Nanobody design against LolA

The target is the outer membrane lipoprotein carrier protein LolA from Bacteroidaceae: MKHIYLICLFIAASVFTYAGEDNRAKAILDQTAKAYREAGGINILFEGTQRGTLLLKGECFYLECGGVKSWFDGETQWSYVEENEEVTVSNPSPEELQSINPYALINSYTTLFNYQYGNRHAIKGKQGNEVILTPRRKSDIKSIVLFISDNYQPLHITINLVNGQVQEFRIVSYKTHQPYAETTFHFNPKQYPDAEVIDMR

The starting nanobody, numbered sequentially like the target, is: QVQLVESGGGLVQAGGSLRLSCTASGRTFLILRVAWFRQAPGKEREFLATVGFLLGTTYYMDSVKGRFTISRDKGKNTVYLQMDSLKPEDTAVYYCTALLGGMGFRYYWGQGTQVTVSS

Modelled complex:
């Protein structure tokens, strides 16, 4: 009786360990989302496939990358291309926000992606875990690998495309509790008086 | 680098149909969104329709809703604009534009294709 019960419990524990890897990825992503909500304004410097600056607060962002400045105030997105002196104005879909802003992805990953735990390792002396996201629907994305530190900061993002190409973003600097005003996340036409406005709303 | 090429323009009678194509070529990249615009002589660029690449969500301006259909070719970097029930007022140069990931989230533009709708 007790011997058979212990064998059955051991088999059930093995099944829960396998399912616990998916639950571990979920716990890491949920804690990363929580840490984001508590971080106040965030200033990120990144490099890799592209180099840039990303300012974040709540749903809002400002991105400076590749000769483009982009603002999102929670409803409207402006993208200013310096070379052309053009600003595109749009109301981005949730799909577009998740593709542009990695924290939009982390806050709503269950809509578009399956998730599983990857490997534990260190990047530049910071311990952390990999979480692997795979699209639920056919996509040009094969997988997204997030390296999330033990204090729940995403420090490395790898996007693997079905065509074999890889996009990589390494976080160089991550600063929290930045006191950004609402105007930080809004296009100011007085600063770009010659910009041609291309409205896609 | 990245090139967008429109094709399928031409002359058509009012009430007719045309299918425009937009093909992205060059370096491998992630397309996030494609939109169609048009510009008639002496007018500003007019936004017509857009499609997001992850979910396939579409949006149409009222001036073309029900007459124009945007679609993408599965597994290719090609987007189509099917234009039905064409009117002389649809005469313009038609442009595609694409939002590419990993490129600073900017829109890239094609050279345009002429559509002429005769009465």
């Amino acid at each position: 009786m007790k011997h058979i019960y212990l064998i059955c419990l051991f088999i059930a524990a093995s099944v829960f360990t396998y399912a616990g890897e998916d639950n571990r990825a979920k716990a890491i992503l949920d804690q990363t989302a929580k840490a984001y909500r508590e971080a106040g304004g965030i200033n990120i410097l990144f490099e890799g496939t592209q180099r840039g600056t990303l300012l974040l607060k709540g749903e809002c962002f400002y991105l400076e990358c590749g000769g483009v400045k982009s603002w999102f105030d929670g409803e409207t997105q402006w993208s200013y291309v310096e070379e052309n002196e053009e600003v595109t104005v749009s109301n981005p879909s949730p799909e577009e926000l998740q593709s542009i802003n990695p924290y939009a992805l982390i806050n709503s990953y269950t809509t578009l992606f399956n998730y599983q735990y990857g490997n534990r390792h260190a990047i530049k002396g910071k311990q952390g875990n990999e979480v692997i996201l795979t699209p639920r629907r056919k996509s040009d994305i094969k997988s997204i690998v997030l390296f999330i530190s033990d204090n729940y900061q995403p420090l490395h993002i790898t996007i693997n495309l079905v065509n074999g190409q890889v996009q990589e973003f390494r976080i160089v600097s991550y600063k929290t509790h930045q006191p950004y005003a609402e105007t930080t996340f809004h296009f100011n036409p007085k600063q770009y008086p010659d910009a041609e406005v291309i409205d896609m709303r | 680098q990245v090139q967008l090429v429109e094709s399928g323009g031409g002359l058509v009678q009012a009430g007719g149909s045309l299918r425009l194509s937009c093909t992205a070529s060059g370096r491998t990249f992630l397309i996030l969104r494609v939109a169609w615009f048009r510009q008639a002589p002496g007018k500003e660029r007019e936004f017509l329709a857009t499609v997001g690449f992850l979910l396939g969500t579409t949006y149409y301006m009222d001036s073309v809703k029900g007459r124009f259909t945007i679609s993408r070719d599965k597994g290719k970097n090609t987007v189509y604009l099917q234009m039905d029930s064409l009117k002389p007022e649809d005469t313009a140069v038609y442009y595609c534009t694409a939002l590419l990931g990993g490129m600073g989230f900017r829109y890239y533009w094609g050279q345009g294709t002429q559509v002429t709708v005769s009465s």

All structures and binding changes here are computed predictions, not measurements.

1. Problem: Is the T28I, L55D mutant predicted to weaken or strengthen association with the target? Solution: It strengthens it, becoming the reference, the best design so far. In CDR1, I28 keeps the backbone hydrogen bond to target Q165, while neighbouring F29 gains packing on target I159, L161 and Q165. In CDR2, D55 gives up leucine's contacts with target E95 and L112. The better-seated F29 may outweigh that loss.

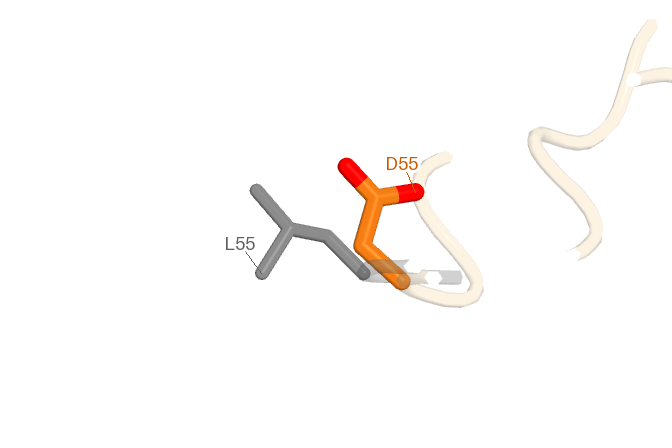
L55D, with the old binder overlaid on the new pose and no target residue near enough to draw; close-ups show old side chains gray, new ones orange and target residues blue. Only one of the repeated predictions is pictured each time, with dashes for its possible hydrogen bonds; only those that persist from model to model count as bonds in the text.

2. Problem: Compared with the reference, does L30F, G104L improve predicted binding? Solution: No, binding is on a par, and the reference stays. F30 in CDR1 keeps target L161 but loses D140. In CDR3, glycine only grazes the target, whereas L104 rests against its C65. The added bulk brings no net benefit.

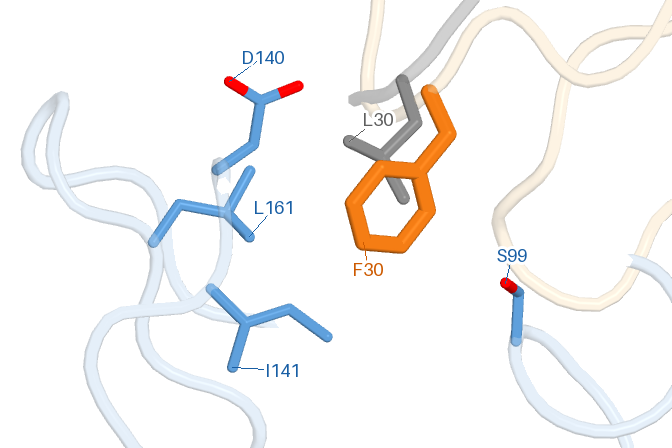
L30F beside target S99, D140, I141 and L161.

3. Problem: Should R106Y, Y107I be considered a predicted gain-of-binding mutant? Solution: No, it loses heavily, with no reliable pose. In the reference's CDR3, R106 lies against target V68 and V81 and forms a salt bridge with E83, while Y107 covers target T88 and M200. Tyrosine cannot supply arginine's charge, which may contribute.

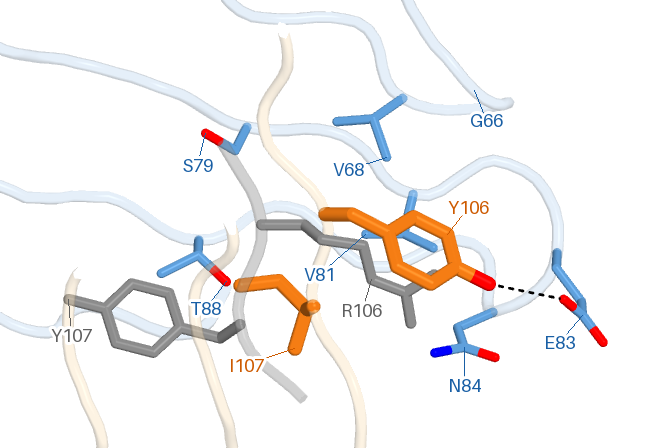
R106Y and Y107I near target V68, V81, E83 and T88.

4. Problem: Is predicted binding lost with L32K, G104I? Solution: Yes, it declines sharply, and the pose is uncertain. L32 in CDR1 normally contacts target S99 and I100, where a charge may be unwelcome. Since leucine is tolerated at 104 in mutant 2, bulk alone seems an insufficient explanation, though isoleucine's branching could matter.

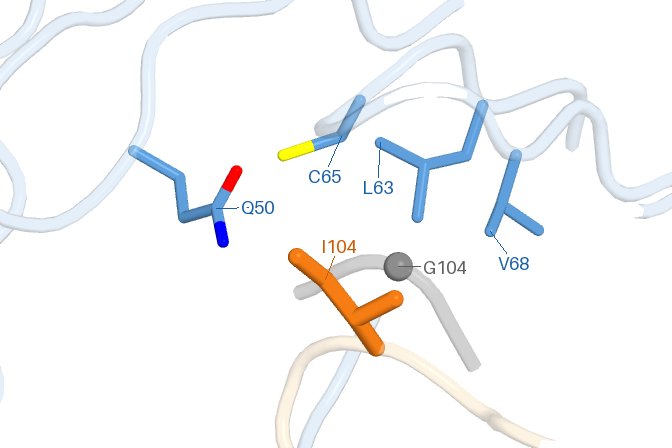
G104I near target Q50, L63, C65 and V68.

5. Problem: Is F29V, L30Y, L32V, R106L expected to weaken or strengthen association? Solution: It weakens it greatly, leaving no dependable pose. Valine shrinks F29, whose ring spans target I159, L161 and Q165 to Q167, and leucine removes the charge facing target E83. With two more CDR1 contact residues changed, no single mutation can be blamed.

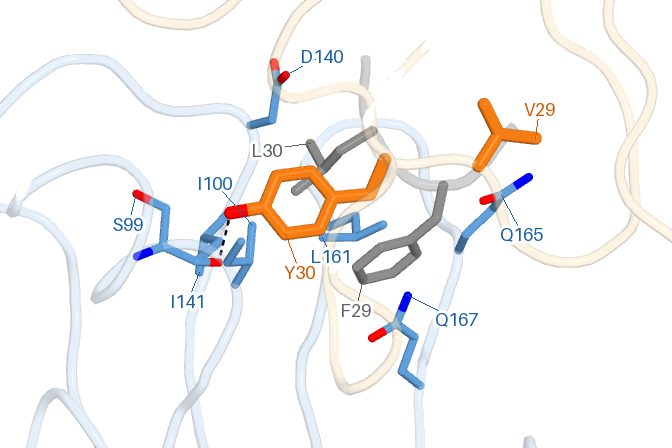
L30Y and F29V near target D140, I141, L161, Q165 and Q167.

6. Problem: Does L30Y, Y107L bind better than the reference in the prediction? Solution: No, binding declines steeply. Y30 leaves target D140 and L161 for S99, while L107 keeps target M200 but trades T88 for I198. The binder's R33 also loses its salt bridge to target E96, and new contacts elsewhere apparently fail to compensate.

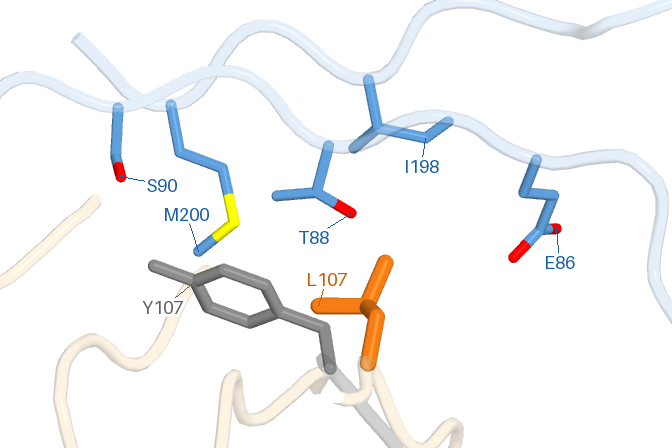
Y107L beside target T88, I198 and M200.

7. Problem: Does F29D, R33A, L54V, G104H count as a predicted gain in binding? Solution: No, it is a large loss, without a trustworthy pose. Aspartate puts charge where F29 meets hydrophobic side chains, and alanine removes CDR1's salt bridge to target E96. Either could hurt, as could shortening L54, which lies against target E95, or enlarging G104.

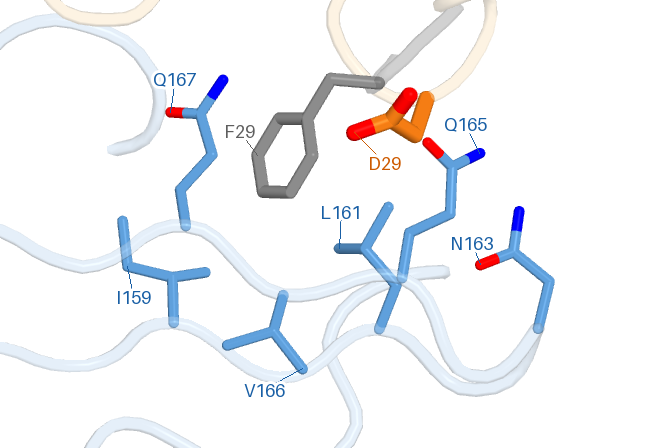
F29D overlaid on the earlier design's pose, near target I159, L161, Q165 and V166.

8. Problem: Is predicted binding lost with M103A, Y107F in CDR3? Solution: No, it is preserved, and the reference stays. A103 loses target F46 and L63 but keeps F169, meets T49 and Q50, and hydrogen-bonds through its backbone to Q167. F107 retains target T88 and M200, suggesting that the tyrosine hydroxyl is dispensable.

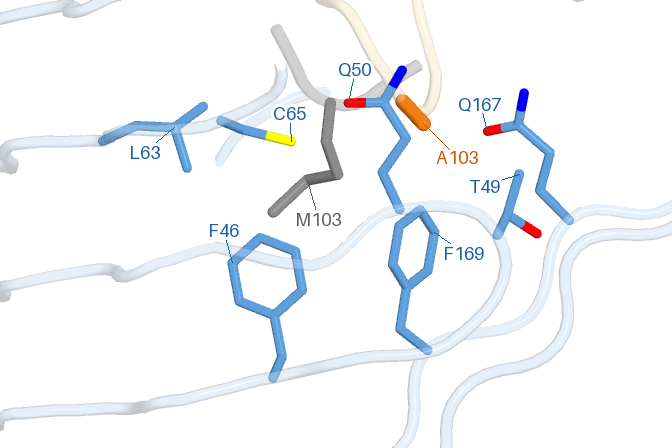
M103A among target F46, T49, Q50, L63, Q167 and F169.

9. Problem: Does L54D, G102N weaken or strengthen the modelled association? Solution: It strengthens it and becomes the reference. D54 in CDR2 leaves target E95 and approaches the like-charged D140, while N102 in CDR3 only brushes target Q167. The binder's M103 gains target Q50, but these contacts do not readily explain the improvement.

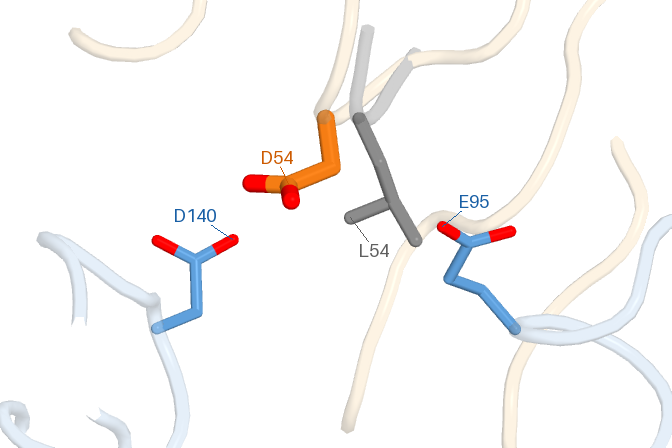
L54D with target E95 and D140.

10. Problem: Against this reference, does G101Y, R106Y improve predicted binding? Solution: No, binding falls sharply and the binder docks differently. Y101 in CDR3 reaches target M200, far from the glycine's faint contact with Q167. Y106 keeps target V68 and gains a backbone hydrogen bond to Q50, but loses V81 and the E83 salt bridge, again suggesting that arginine helps hold the pose.

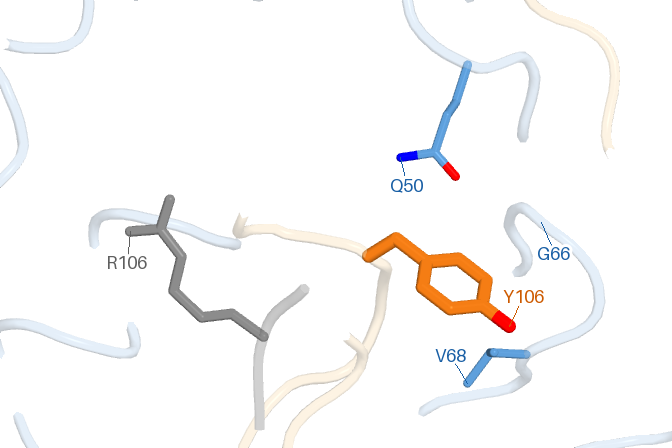
R106Y near target Q50, G66 and V68, with the old binder overlaid on the new pose.

11. Problem: Should D54E, N102G, M103I, F105G be considered a predicted gain-of-binding mutant? Solution: Yes, it gains binding and becomes the reference. The longer E54 hydrogen-bonds to target S139 and the backbone of D140, despite that residue's like charge. I103 nestles against target F46, P102 and F169, with backbone hydrogen bonds to S99 and Q167. G105 surrenders phenylalanine's packing on target Q77 and I100, but the binder's L32 and L99 now meet I100. The two glycines may let CDR3 settle more snugly, though no mutation is tested alone.

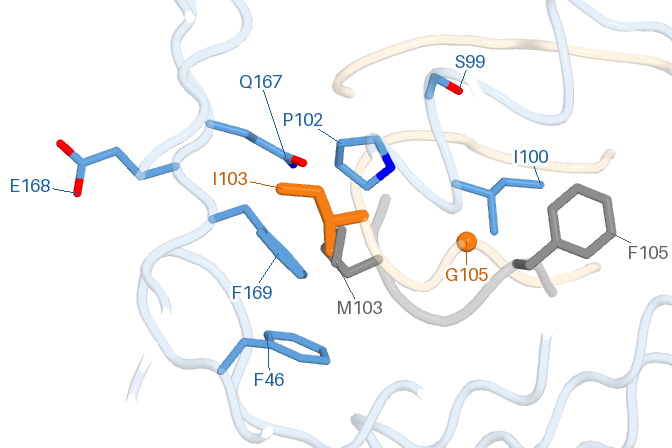
M103I and F105G near target F46, S99, I100, P102, Q167 and F169.

12. Problem: Is predicted binding lost with E54L, I103M? Solution: Yes, it declines, so the reference stays. L54 returns to target E95, abandoning the hydrogen bonds at S139 and D140. M103 touches more of the hydrophobic pocket, adding target L63 and C65, but its backbone bonds to Q50 instead of S99 and Q167. More packing evidently does not guarantee a better design.

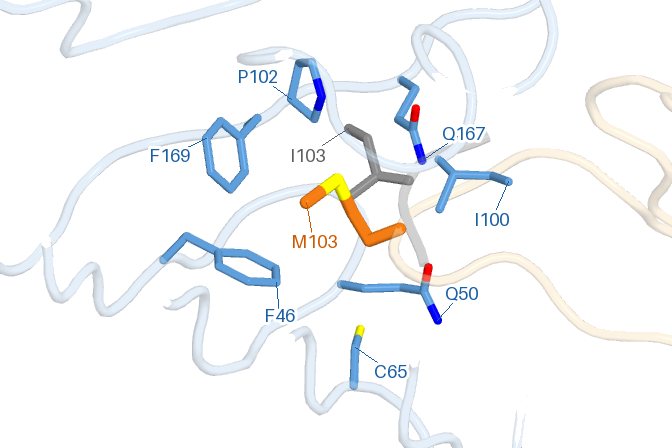
I103M among target F46, Q50, C65, P102, Q167 and F169.

13. Problem: Is F29E, Y59F predicted to weaken or strengthen association? Solution: It weakens it greatly. E29 leaves the ring's patch for target N163, and its neighbours I28 and L30 lose contacts too. In CDR2, F59 only skims target R201, which tyrosine rests against. The dislodging of CDR1 seems the likelier cause.

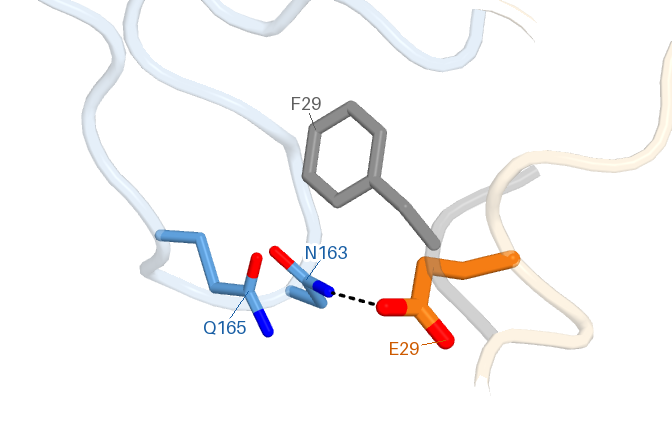
F29E near target N163 and Q165, with the old binder overlaid on the new pose.

14. Problem: Compared with the reference, does L30I, L99E improve computed binding? Solution: No, it declines severely. I30 keeps target L161 but loses I141. In CDR3, E99 abandons target I100 and makes little contact elsewhere. A carboxylate is a poor substitute for leucine against isoleucine, which may explain part of the loss.

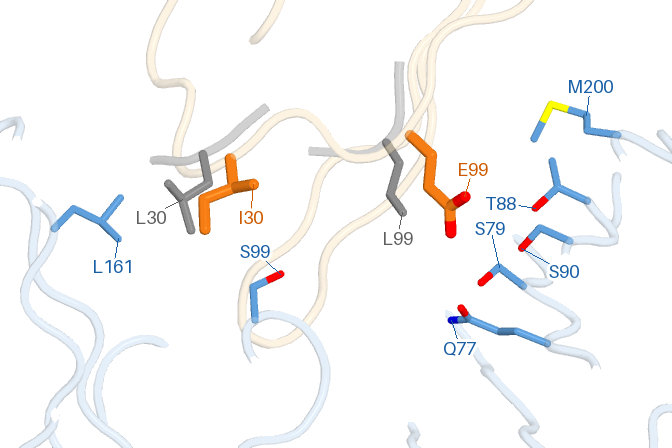
L30I and L99E near target Q77, S90, S99 and L161.

15. Problem: Does L30Y, R33K, T97R, G104V qualify as a predicted gain in binding? Solution: No, it loses binding. R97 in CDR3 adds a salt bridge to target E86, K33 keeps the one to E96, and V104 contacts target L63, C65 and V68. However, Y30 loses target I141, while target I100 loses its backbone bond to binder position 104 and its packing with L32 and L99. Those losses may outweigh the additions.

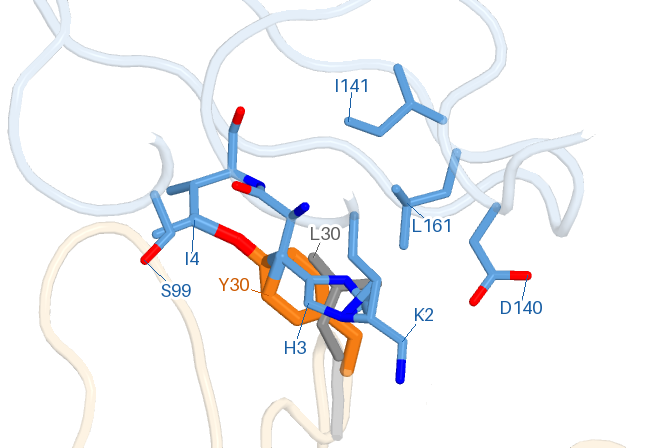
L30Y near target S99, D140, I141 and L161.

16. Problem: Is predicted binding lost with F29S, E54H? Solution: Yes, binding declines. S29 only grazes target Q165, probably too small to cover the ring's patch. H54 hydrogen-bonds to target D140 and removes the like-charge pairing, but loses S139.

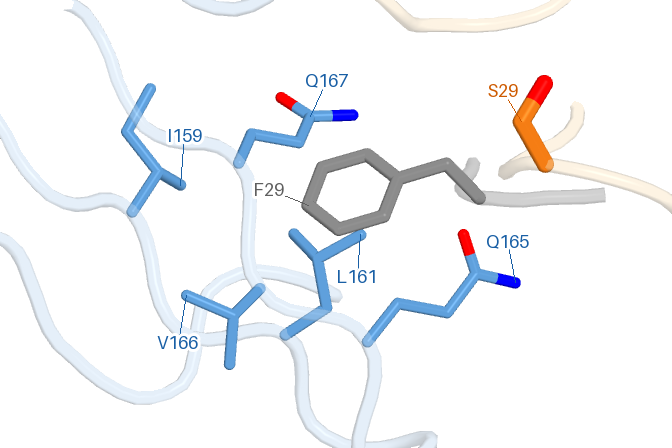
F29S beside target I159, L161, Q165, V166 and Q167.

17. Problem: Is L30D, L32N expected to weaken or strengthen association? Solution: It weakens it. D30 trades target I141 and L161 for a hydrogen bond to S99, and sits near the like-charged D140. N32 bonds to the backbone of target E96 but loses I100. The new polar contacts apparently cannot replace the leucines' packing.

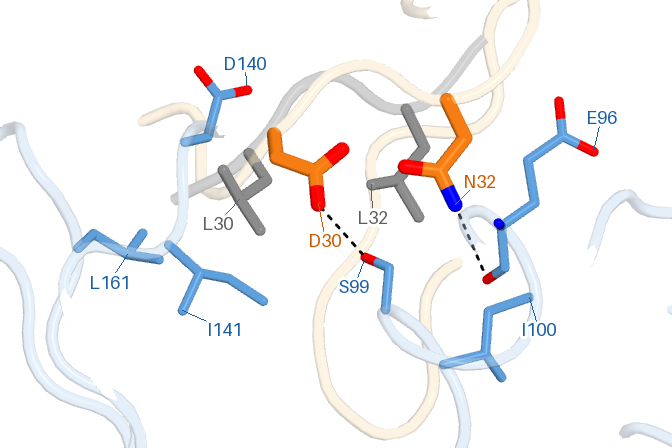
L32N and L30D near target E96, S99, I100, D140, I141 and L161.

The best design is mutant 11, which carries T28I, L54E, L55D, M103I and F105G and is predicted to bind far better than the start, with a confidently modelled interface: QVQLVESGGGLVQAGGSLRLSCTASGRIFLILRVAWFRQAPGKEREFLATVGFEDGTTYYMDSVKGRFTISRDKGKNTVYLQMDSLKPEDTAVYYCTALLGGIGGRYYWGQGTQVTVSS

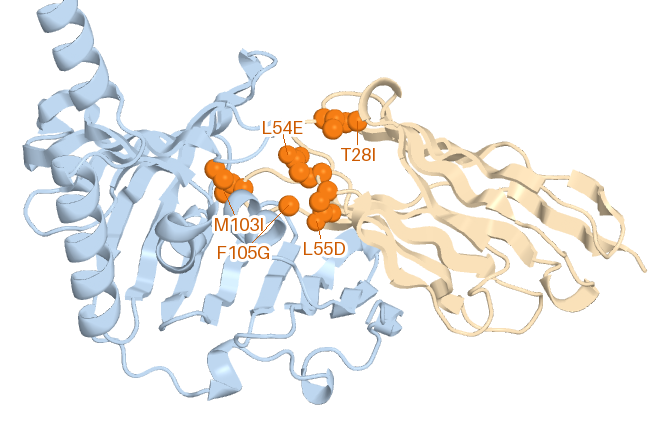
The final complex, with the target pale blue, the binder pale orange and side chains differing from the start as orange spheres.

The predictions favor hydrophobic contacts flanked by salt bridges, although mutations always come in groups, so individual roles are inferred. CDR1 does best with an aromatic F29 against target I159 and L161, leucines at 30 and 32, and a positive charge at 33 for target E96. CDR2 accommodates E54 hydrogen-bonding at target S139 and D140. CDR3 favors L99 against target I100, I103 against target F46 and F169 with glycines around it, R106 for target E83, and an aromatic ring at 107 over target M200. The untested framework residues F37, F47 and W109 cover target I198 and M200, while R45 pairs with target E86 and E196. The predictions discourage replacing F29 or R106, placing polar or charged side chains at binder positions 30, 32 or 99, and adding bulk merely to make more contacts.